Interviewer: Which surface does this nanobody cover on its target, an AsnC family transcriptional regulator from Variovorax?

The target sequence is: MSTDALAFCLDLGRAHASLTLKLDDDLGAFHGLNFADFTLLYMLLRAEQGRMPMVELARTLGLSMSALIRKMVLLEKTGLAERVEGSGNDTRRHAALRSGGRQLVRDAVTTVEAHCKEAVRCVDQRQLADAHELLRAL

The starting binder is: EVQLVESGGGLVQAGGSLRLSCVASGITLSRIANAWYRQPPGNERDWVATIIRENPYYADSVKGRFTVSRDNAKNTLYLQMNSLEPEDTATYYCWDLKYDIWGQGTLVTVSS

Predicted starting complex, target first:
């Protein structure tokens, strides 16, 4: 049991590192991003009204709040994102995309999708669906 | 010493054009992200435009009227401003991501 779990986690880590290396190269060359920053901006693009609470964003990305704040400081200076007050009765701080950030992410999605399709080109659809469900349960 | 120096500001009538320059010394601009901001009288600095690698991004209020570009040979960032409106009146600043530094600013006044 534990040996199988260890092997899985090590393979997951290696697969993630391999994909990230390829994505960081192309995202950097064409868009000035790394994959981690793309992931942050993509989460905001998909969020209602292009915004989400900072605490939820940090949890979803697996970042400490201090690491998220450091990323947001740079993104704010580029004009791609901002931190805003919650609306209505929600007093939590939110991260939000600005129009430039939406455009950047939309441009970068094509690059990321191309790599993702290549990465799974030889995986049959049933295997991909099972793996996706497994990853979502972790 | 690392410096950014803006120039090209001045007085212009509505509908006119100006080109701002930001010359860098002690660093090379050619890399990651450079931005233009503006500070209208009595207000906070507002983001105007960013160039990341070769891709420009604009605030909605200036899209279609302003163009950001970079000349690596001259180590200079540009902002071409067309169809200027009185609301564009501000001190314009450039910013460099790598060193996280600002220039001193250049004043643009758009008269009606």
């Amino acid at each position: 049991m534990s040996t199988d779990a260890l092997a899985f986690c090590l393979d997951l880590g290696r697969a993630h590192a391999s994909l990230t290396l390829k994505l960081d190269d192309d995202l950097g060359a064409f868009h000035g991003l790394n994959f981690a920053d793309f992931t942050l901006l993509y989460m905001l693009l998909r969020a209602e009204q292009g915004r989400m609470p900072m605490v939820e964003l940090a949890r979803t990305l697996g970042l400490s709040m201090s690491a998220l704040i450091r990323k947001m400081v740079l993104l704010e200076k580029t004009g791609l994102a901002e931190r805003v007050e919650g609306s209505g009765n929600d007093t939590r701080r939110h991260a939000a995309l600005r129009s430039g950030g939406r455009q950047l992410v939309r441009d970068a999605v094509t690059t990321v999708e191309a790599h993702c399709k290549e990465a799974v080109r030889c995986v049959d659809q049933r295997q991909l669906a099972d793996a996706h469900e497994l990853l979502r349960a972790l | 010493e690392v410096q950014l120096v803006e120039s090209g500001g001045g007085l212009v009538q509505a509908g006119g054009s100006l080109r701002l320059s930001c010359v860098a010394s002690g660093i090379t601009l050619s890399r990651i992200a450079n931005a233009w901001y503006r500070q209208p009288p009595g207000n906070e600095r507002d983001w105007v435009a960013t160039i990341i690698r070769e891709n420009p991004y604009y605030a909605d209020s200036v899209k279609g009227r302003f163009t950001v570009s970079r000349d690596n040979a001259k180590n200079t960032l540009y902002l071409q401003m067309n169809s200027l409106e009185p609301e564009d009146t501000a001190t314009y600043y450039c910013w460099d991501l790598k060193y996280d530094i600002w220039g001193q600013g250049t004043l643009v006044t758009v008269s009606s």

Designer: A patch of helices and adjoining loops, around target residues Phe30, Gly32, Leu74, Lys77, Thr78 and Gly100. Numbering is sequential along each chain, not by an antibody scheme. None of these binders has been made or tested; structures and outcomes alike are computed.

Interviewer: Does binding improve with methionine in place of the binder's Ile32 and tyrosine in place of Leu97?

Designer: Yes, predicted binding improves, and this variant becomes the template, the best so far. In CDR3, Leu97 touches only target Leu74; tyrosine also meets Thr78 and hydrogen-bonds to Asp37, pairing a greasy ring with a polar tip. In CDR1, Met32 grazes target Gly32, where isoleucine has no steady contact. This variant alone cannot divide the credit.

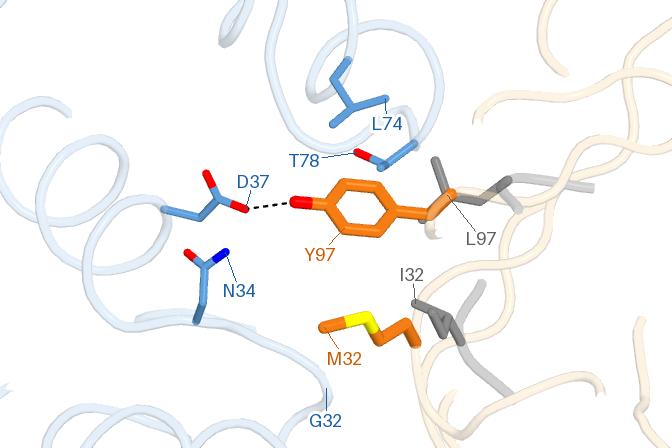
Tyrosine in place of Leu97 and methionine in place of Ile32 near target Gly32, Asp37, Leu74 and Thr78, with old side chains gray, new ones orange and target residues blue. In every panel, a dashed line is a polar contact in that particular model; the description keeps to bonds found in a majority of the models.

Interviewer: How does glutamate in place of Asp100 affect complex formation?

Designer: It is predicted to be strongly disfavoured. This CDR3 aspartate forms a salt bridge with target Lys77 and rests against Leu74; the variant has no reliable pose. The charge is unchanged, so the extra length probably fits poorly.

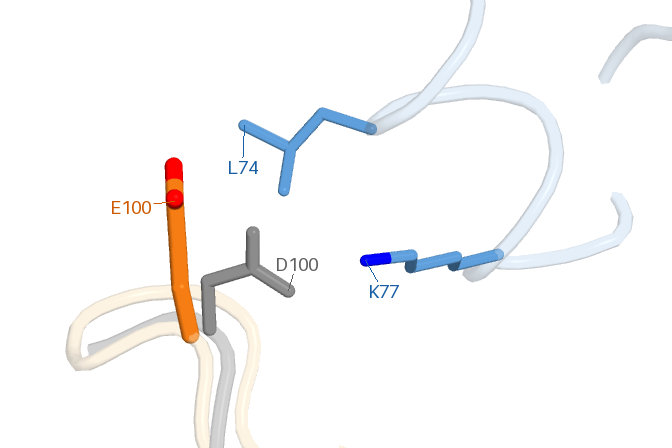
Glutamate in place of Asp100, overlaid on the earlier pose, beside target Leu74 and Lys77.

Interviewer: Would asparagine in place of Ile52, with arginine in place of Tyr97, be better or worse?

Designer: Far worse, by prediction. In CDR2, asparagine keeps target Gly32 and hydrogen-bonds to the His31 backbone, but loses Leu80. Arginine keeps Leu74 and forms a salt bridge with Asp37, but loses Thr78. The new polar bonds apparently cannot repay the lost packing.

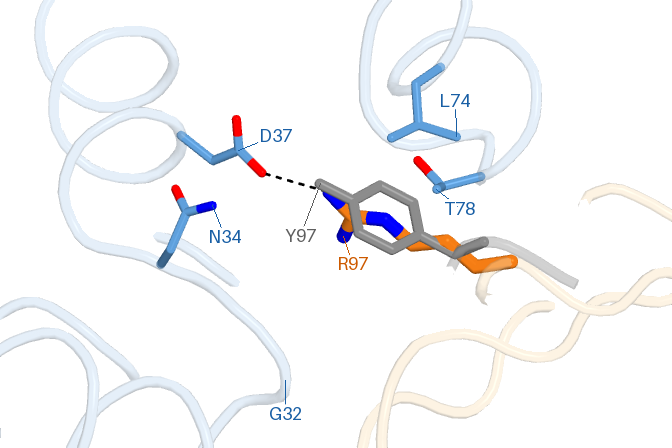
Arginine in place of Tyr97, near target Asp37, Leu74 and Thr78.

Interviewer: What is your verdict on valine in place of Thr50?

Designer: Unfavourable; predicted binding goes down. Both residues lie against target Thr78, but only the CDR2 threonine hydrogen-bonds to its backbone. Valine has a similar shape without the hydroxyl, which suggests that bond matters, though other contacts shift too.

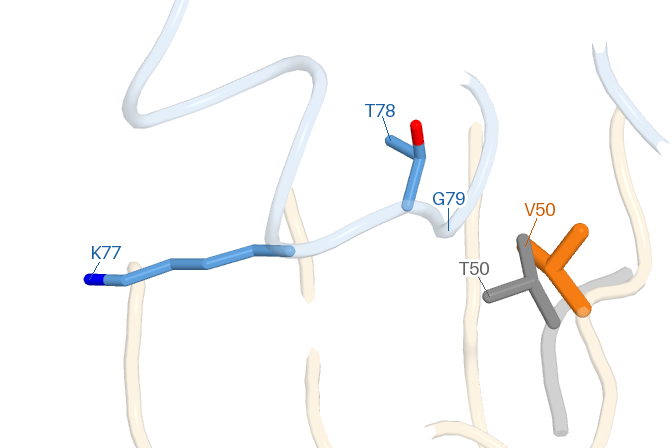
Valine in place of Thr50, beside target Lys77, Thr78 and Gly79.

Interviewer: What is the effect of glutamine in place of Trp95?

Designer: Negative, and heavily so in the prediction. The CDR3 tryptophan spans target Leu74, Lys77 and Thr78, while the variant finds no convincing placement. A smaller, polar side chain probably cannot replace that broad ring.

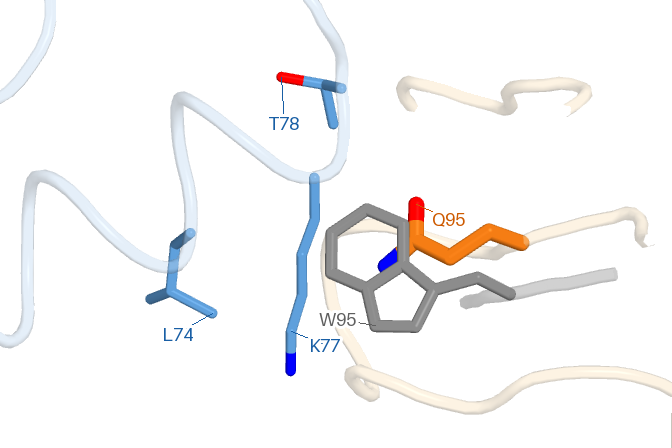
Glutamine in place of Trp95, near target Leu74, Lys77 and Thr78.

Interviewer: Is binding improved by serine in place of Thr50 and isoleucine in place of Asp100?

Designer: No, predicted binding declines sharply, and the pose is uncertain. Serine keeps a hydroxyl but has less bulk to set against target Thr78, and isoleucine cannot form the salt bridge with Lys77. Either could be responsible.

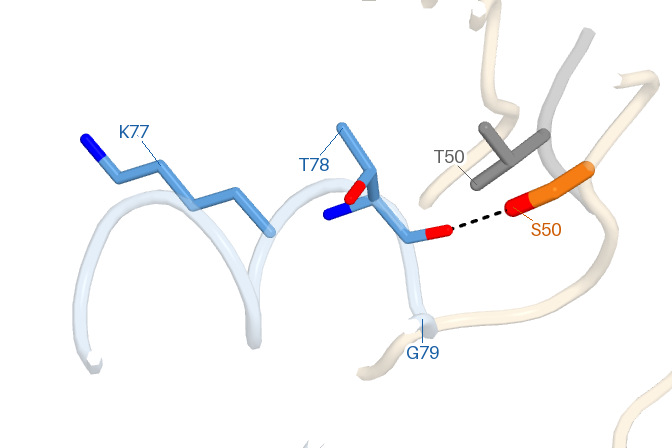
Serine in place of Thr50, beside target Lys77, Thr78 and Gly79.

Interviewer: What does valine in place of Tyr97 do to complex formation?

Designer: It is predicted to be much less favourable, with no dependable pose. Valine is probably too short to cover target Leu74 and Thr78, and has no hydroxyl for Asp37.

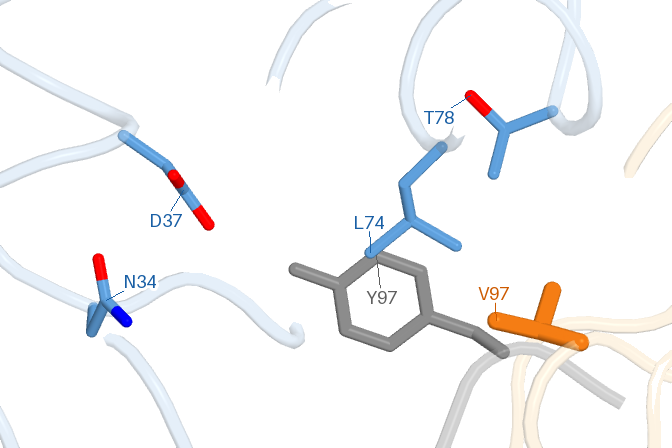
Valine in place of Tyr97, near target Asp37, Leu74 and Thr78.

Interviewer: Would leucine in place of Tyr97 help or hurt?

Designer: It hurts predicted binding. Leucine holds target Leu74 but gives up Asp37 and Thr78. Since the binder's Met32 stays, this variant isolates the tyrosine and supports its share in the earlier gain.

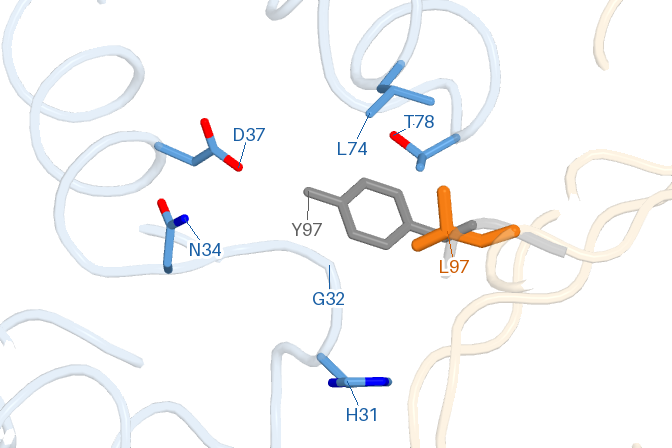
Leucine in place of Tyr97, near target Asp37, Leu74 and Thr78.

Interviewer: How do you judge methionine in place of Tyr97, plus serine in place of Asp100?

Designer: Very unfavourable; modelled binding falls steeply and no clear pose emerges. The edits remove both the hydroxyl for target Asp37 and the charge for Lys77, so their costs cannot be separated.

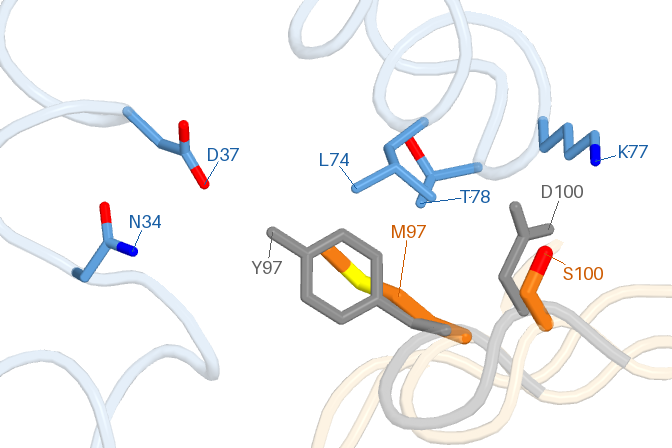
Methionine in place of Tyr97 and serine in place of Asp100, near target Asp37, Leu74, Lys77 and Thr78.

Interviewer: And the effect of histidine in place of Ile52?

Designer: Strongly negative, as computed. Isoleucine sits against target Gly32 and Leu80, whereas the variant has no trustworthy placement. A flat, polar ring may suit that nonpolar spot poorly.

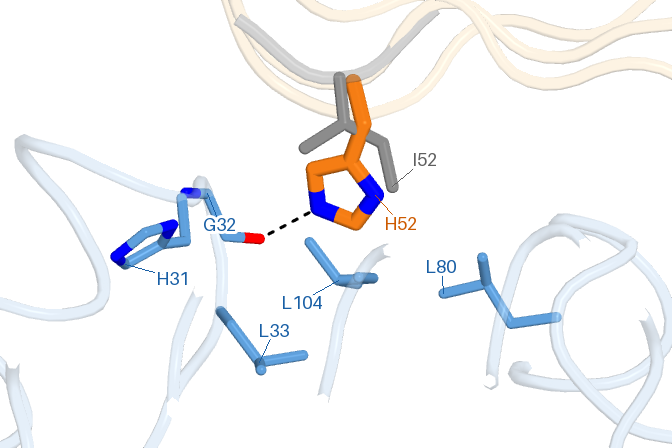
Histidine in place of Ile52, near target Gly32, Leu80 and Leu104.

Interviewer: Does binding improve with phenylalanine in place of Ile52 and leucine in place of Tyr97?

Designer: No, predicted binding drops a long way, leaving the pose unresolved. Leucine alone costs less, so phenylalanine probably adds harm, perhaps by crowding target Gly32 and Leu80.

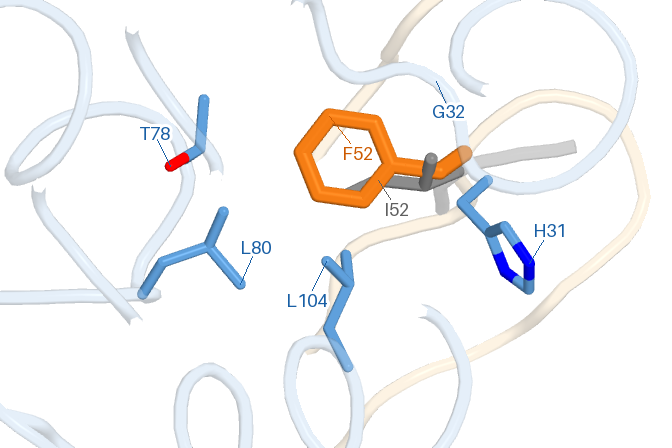
Phenylalanine in place of Ile52, near target Gly32, Leu80 and Leu104.

Interviewer: What do you predict for complex formation with leucine in place of Tyr57?

Designer: It is predicted to be strongly favoured, and this becomes the template. Both CDR2 side chains touch target Gly100, and the binder's Arg53 loses its packing against target Ala29, so the contacts don't explain the gain. Perhaps a smaller side chain settles more easily against that helix.

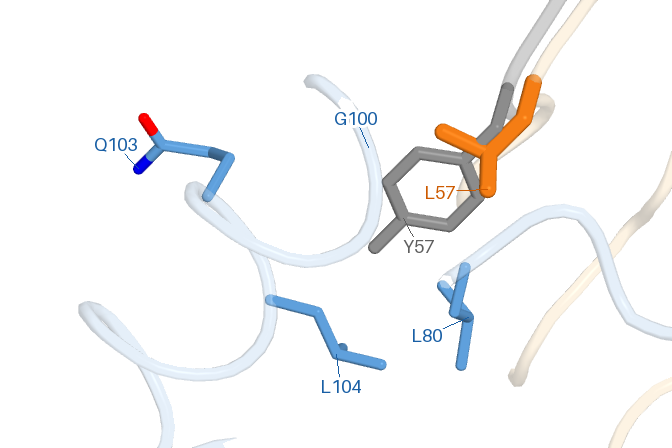
Leucine in place of Tyr57, near target Gly100, Gln103 and Leu104.

Interviewer: Would tyrosine in place of Leu57, with alanine in place of Tyr97, be better or worse?

Designer: Much worse, the prediction says. Tyr57 touches target Gln103 and Leu104 as well as Gly100, but Ala97 has no steady contact, abandoning Asp37, Leu74 and Thr78. Both edits remove a residue favoured earlier, so both may contribute.

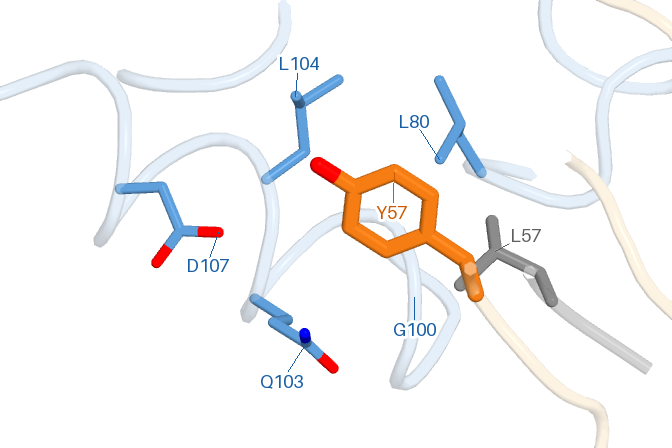
Tyrosine in place of Leu57, near target Gly100, Gln103 and Leu104.

Interviewer: What is the verdict on alanine in place of Arg53?

Designer: Favourable; predicted binding goes up, making this the template. The CDR2 arginine hydrogen-bonds to the target's Ala29 backbone and leans on Phe30; alanine touches His31 instead. The binder's Ile52 also loses target Leu80. Contacts alone don't account for the gain, though a long, flexible arginine may cost more to hold still than it returns.

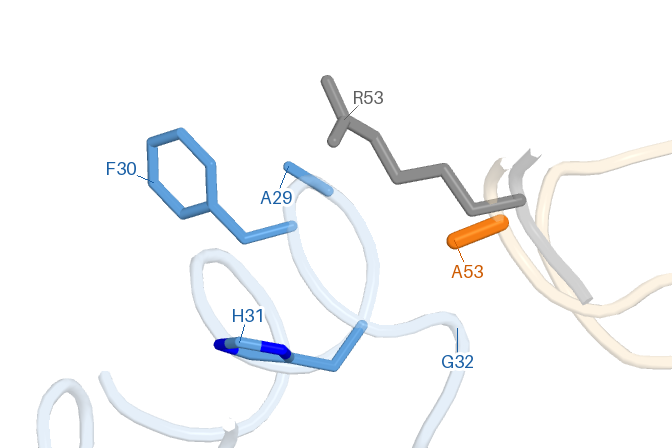
Alanine in place of Arg53, near target Ala29, Phe30 and His31.

Interviewer: Tyrosine in place of Met32?

Designer: Neutral, by prediction, so methionine stays. Both lie along target Gly32, Leu33 and Asn34, which suggests this stretch accepts either a flexible chain or a ring.

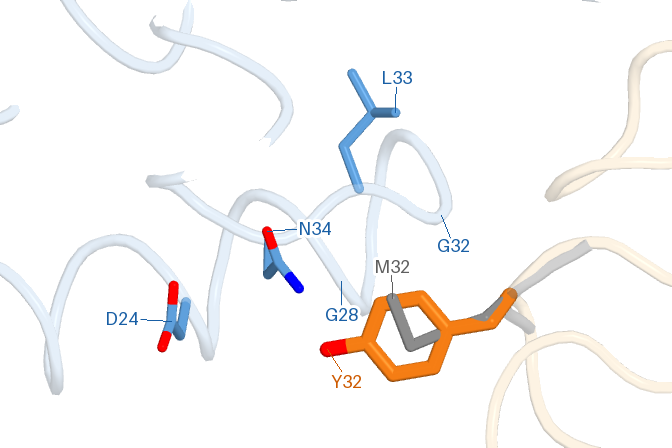
Tyrosine in place of Met32, beside target Gly32, Leu33 and Asn34.

Interviewer: Is binding improved by histidine in place of Arg31 and aspartate in place of Tyr97?

Designer: No, predicted binding declines severely, without a credible pose. The CDR1 arginine rests on target Ala29 and hydrogen-bonds to its backbone, which histidine may not reach. Aspartate would bring negative charge near target Asp37. Neither edit is isolated.

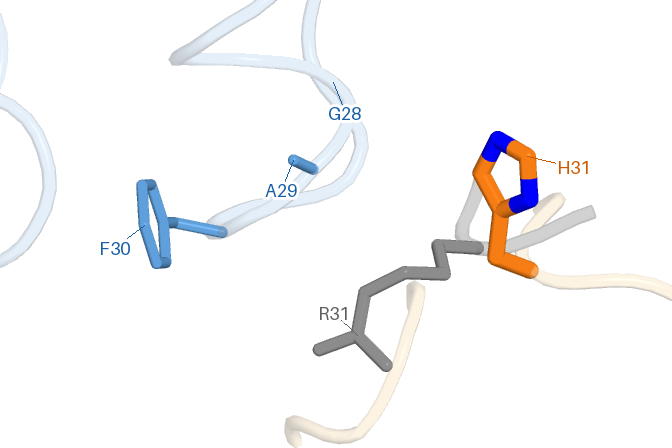
Histidine in place of Arg31, near target Gly28, Ala29 and Phe30.

Interviewer: How does complex formation fare with tyrosine in place of Met32 and glutamate in place of Ala35?

Designer: It is predicted to be heavily disfavoured, with no settled pose. Tyrosine alone is neutral, which points to glutamate. Ala35, in CDR1, only brushes target Lys77, and there may be no room for a longer, charged side chain, even near a lysine.

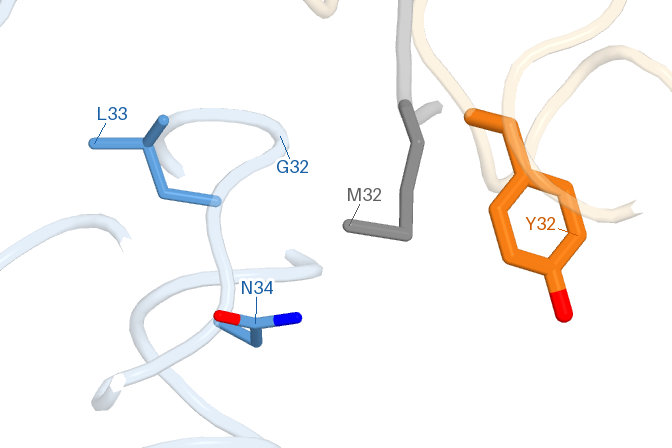
Tyrosine in place of Met32, overlaid on the earlier pose, beside target Gly32, Leu33 and Asn34.

Interviewer: Which design comes out best overall?

Designer: The template carrying Met32, Ala53, Leu57 and Tyr97. It is predicted to bind far better than the start, with a confidently modelled interface.

Its sequence is: EVQLVESGGGLVQAGGSLRLSCVASGITLSRMANAWYRQPPGNERDWVATIIAENPLYADSVKGRFTVSRDNAKNTLYLQMNSLEPEDTATYYCWDYKYDIWGQGTLVTVSS

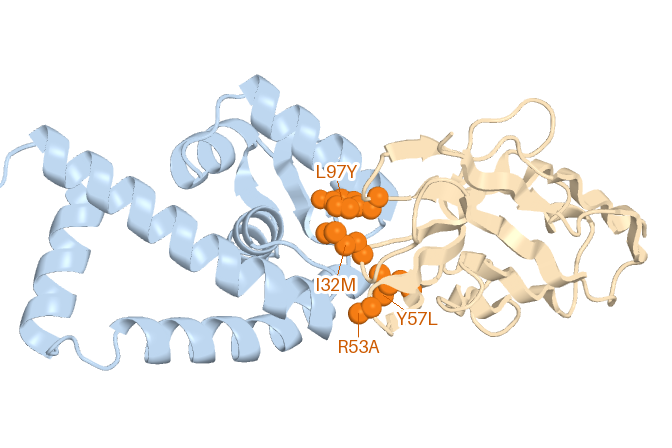
The whole final complex, with the target pale blue, the binder pale orange and side chains that differ from the start as orange spheres.

Interviewer: What does this target want from a binder?

Designer: The predictions favour close packing around the target's Leu74, Lys77 and Thr78, secured by well-placed polar bonds. On the binder, that means the broad ring of Trp95, Tyr97 reaching target Asp37, the short acid Asp100 pairing with target Lys77, and Thr50 bonding to the target's Thr78 backbone. Framework residues Tyr37, Trp47 and Trp102 add contacts, though no variant probes them.

In CDR2, they favour isoleucine at 52, alanine over arginine at 53 and leucine over tyrosine at 57, while CDR1 position 32 takes methionine or tyrosine. They argue against smaller side chains at 95 and 97, a longer acid at 100, losing the hydroxyl at 50, rings at 52 and, probably, glutamate at 35.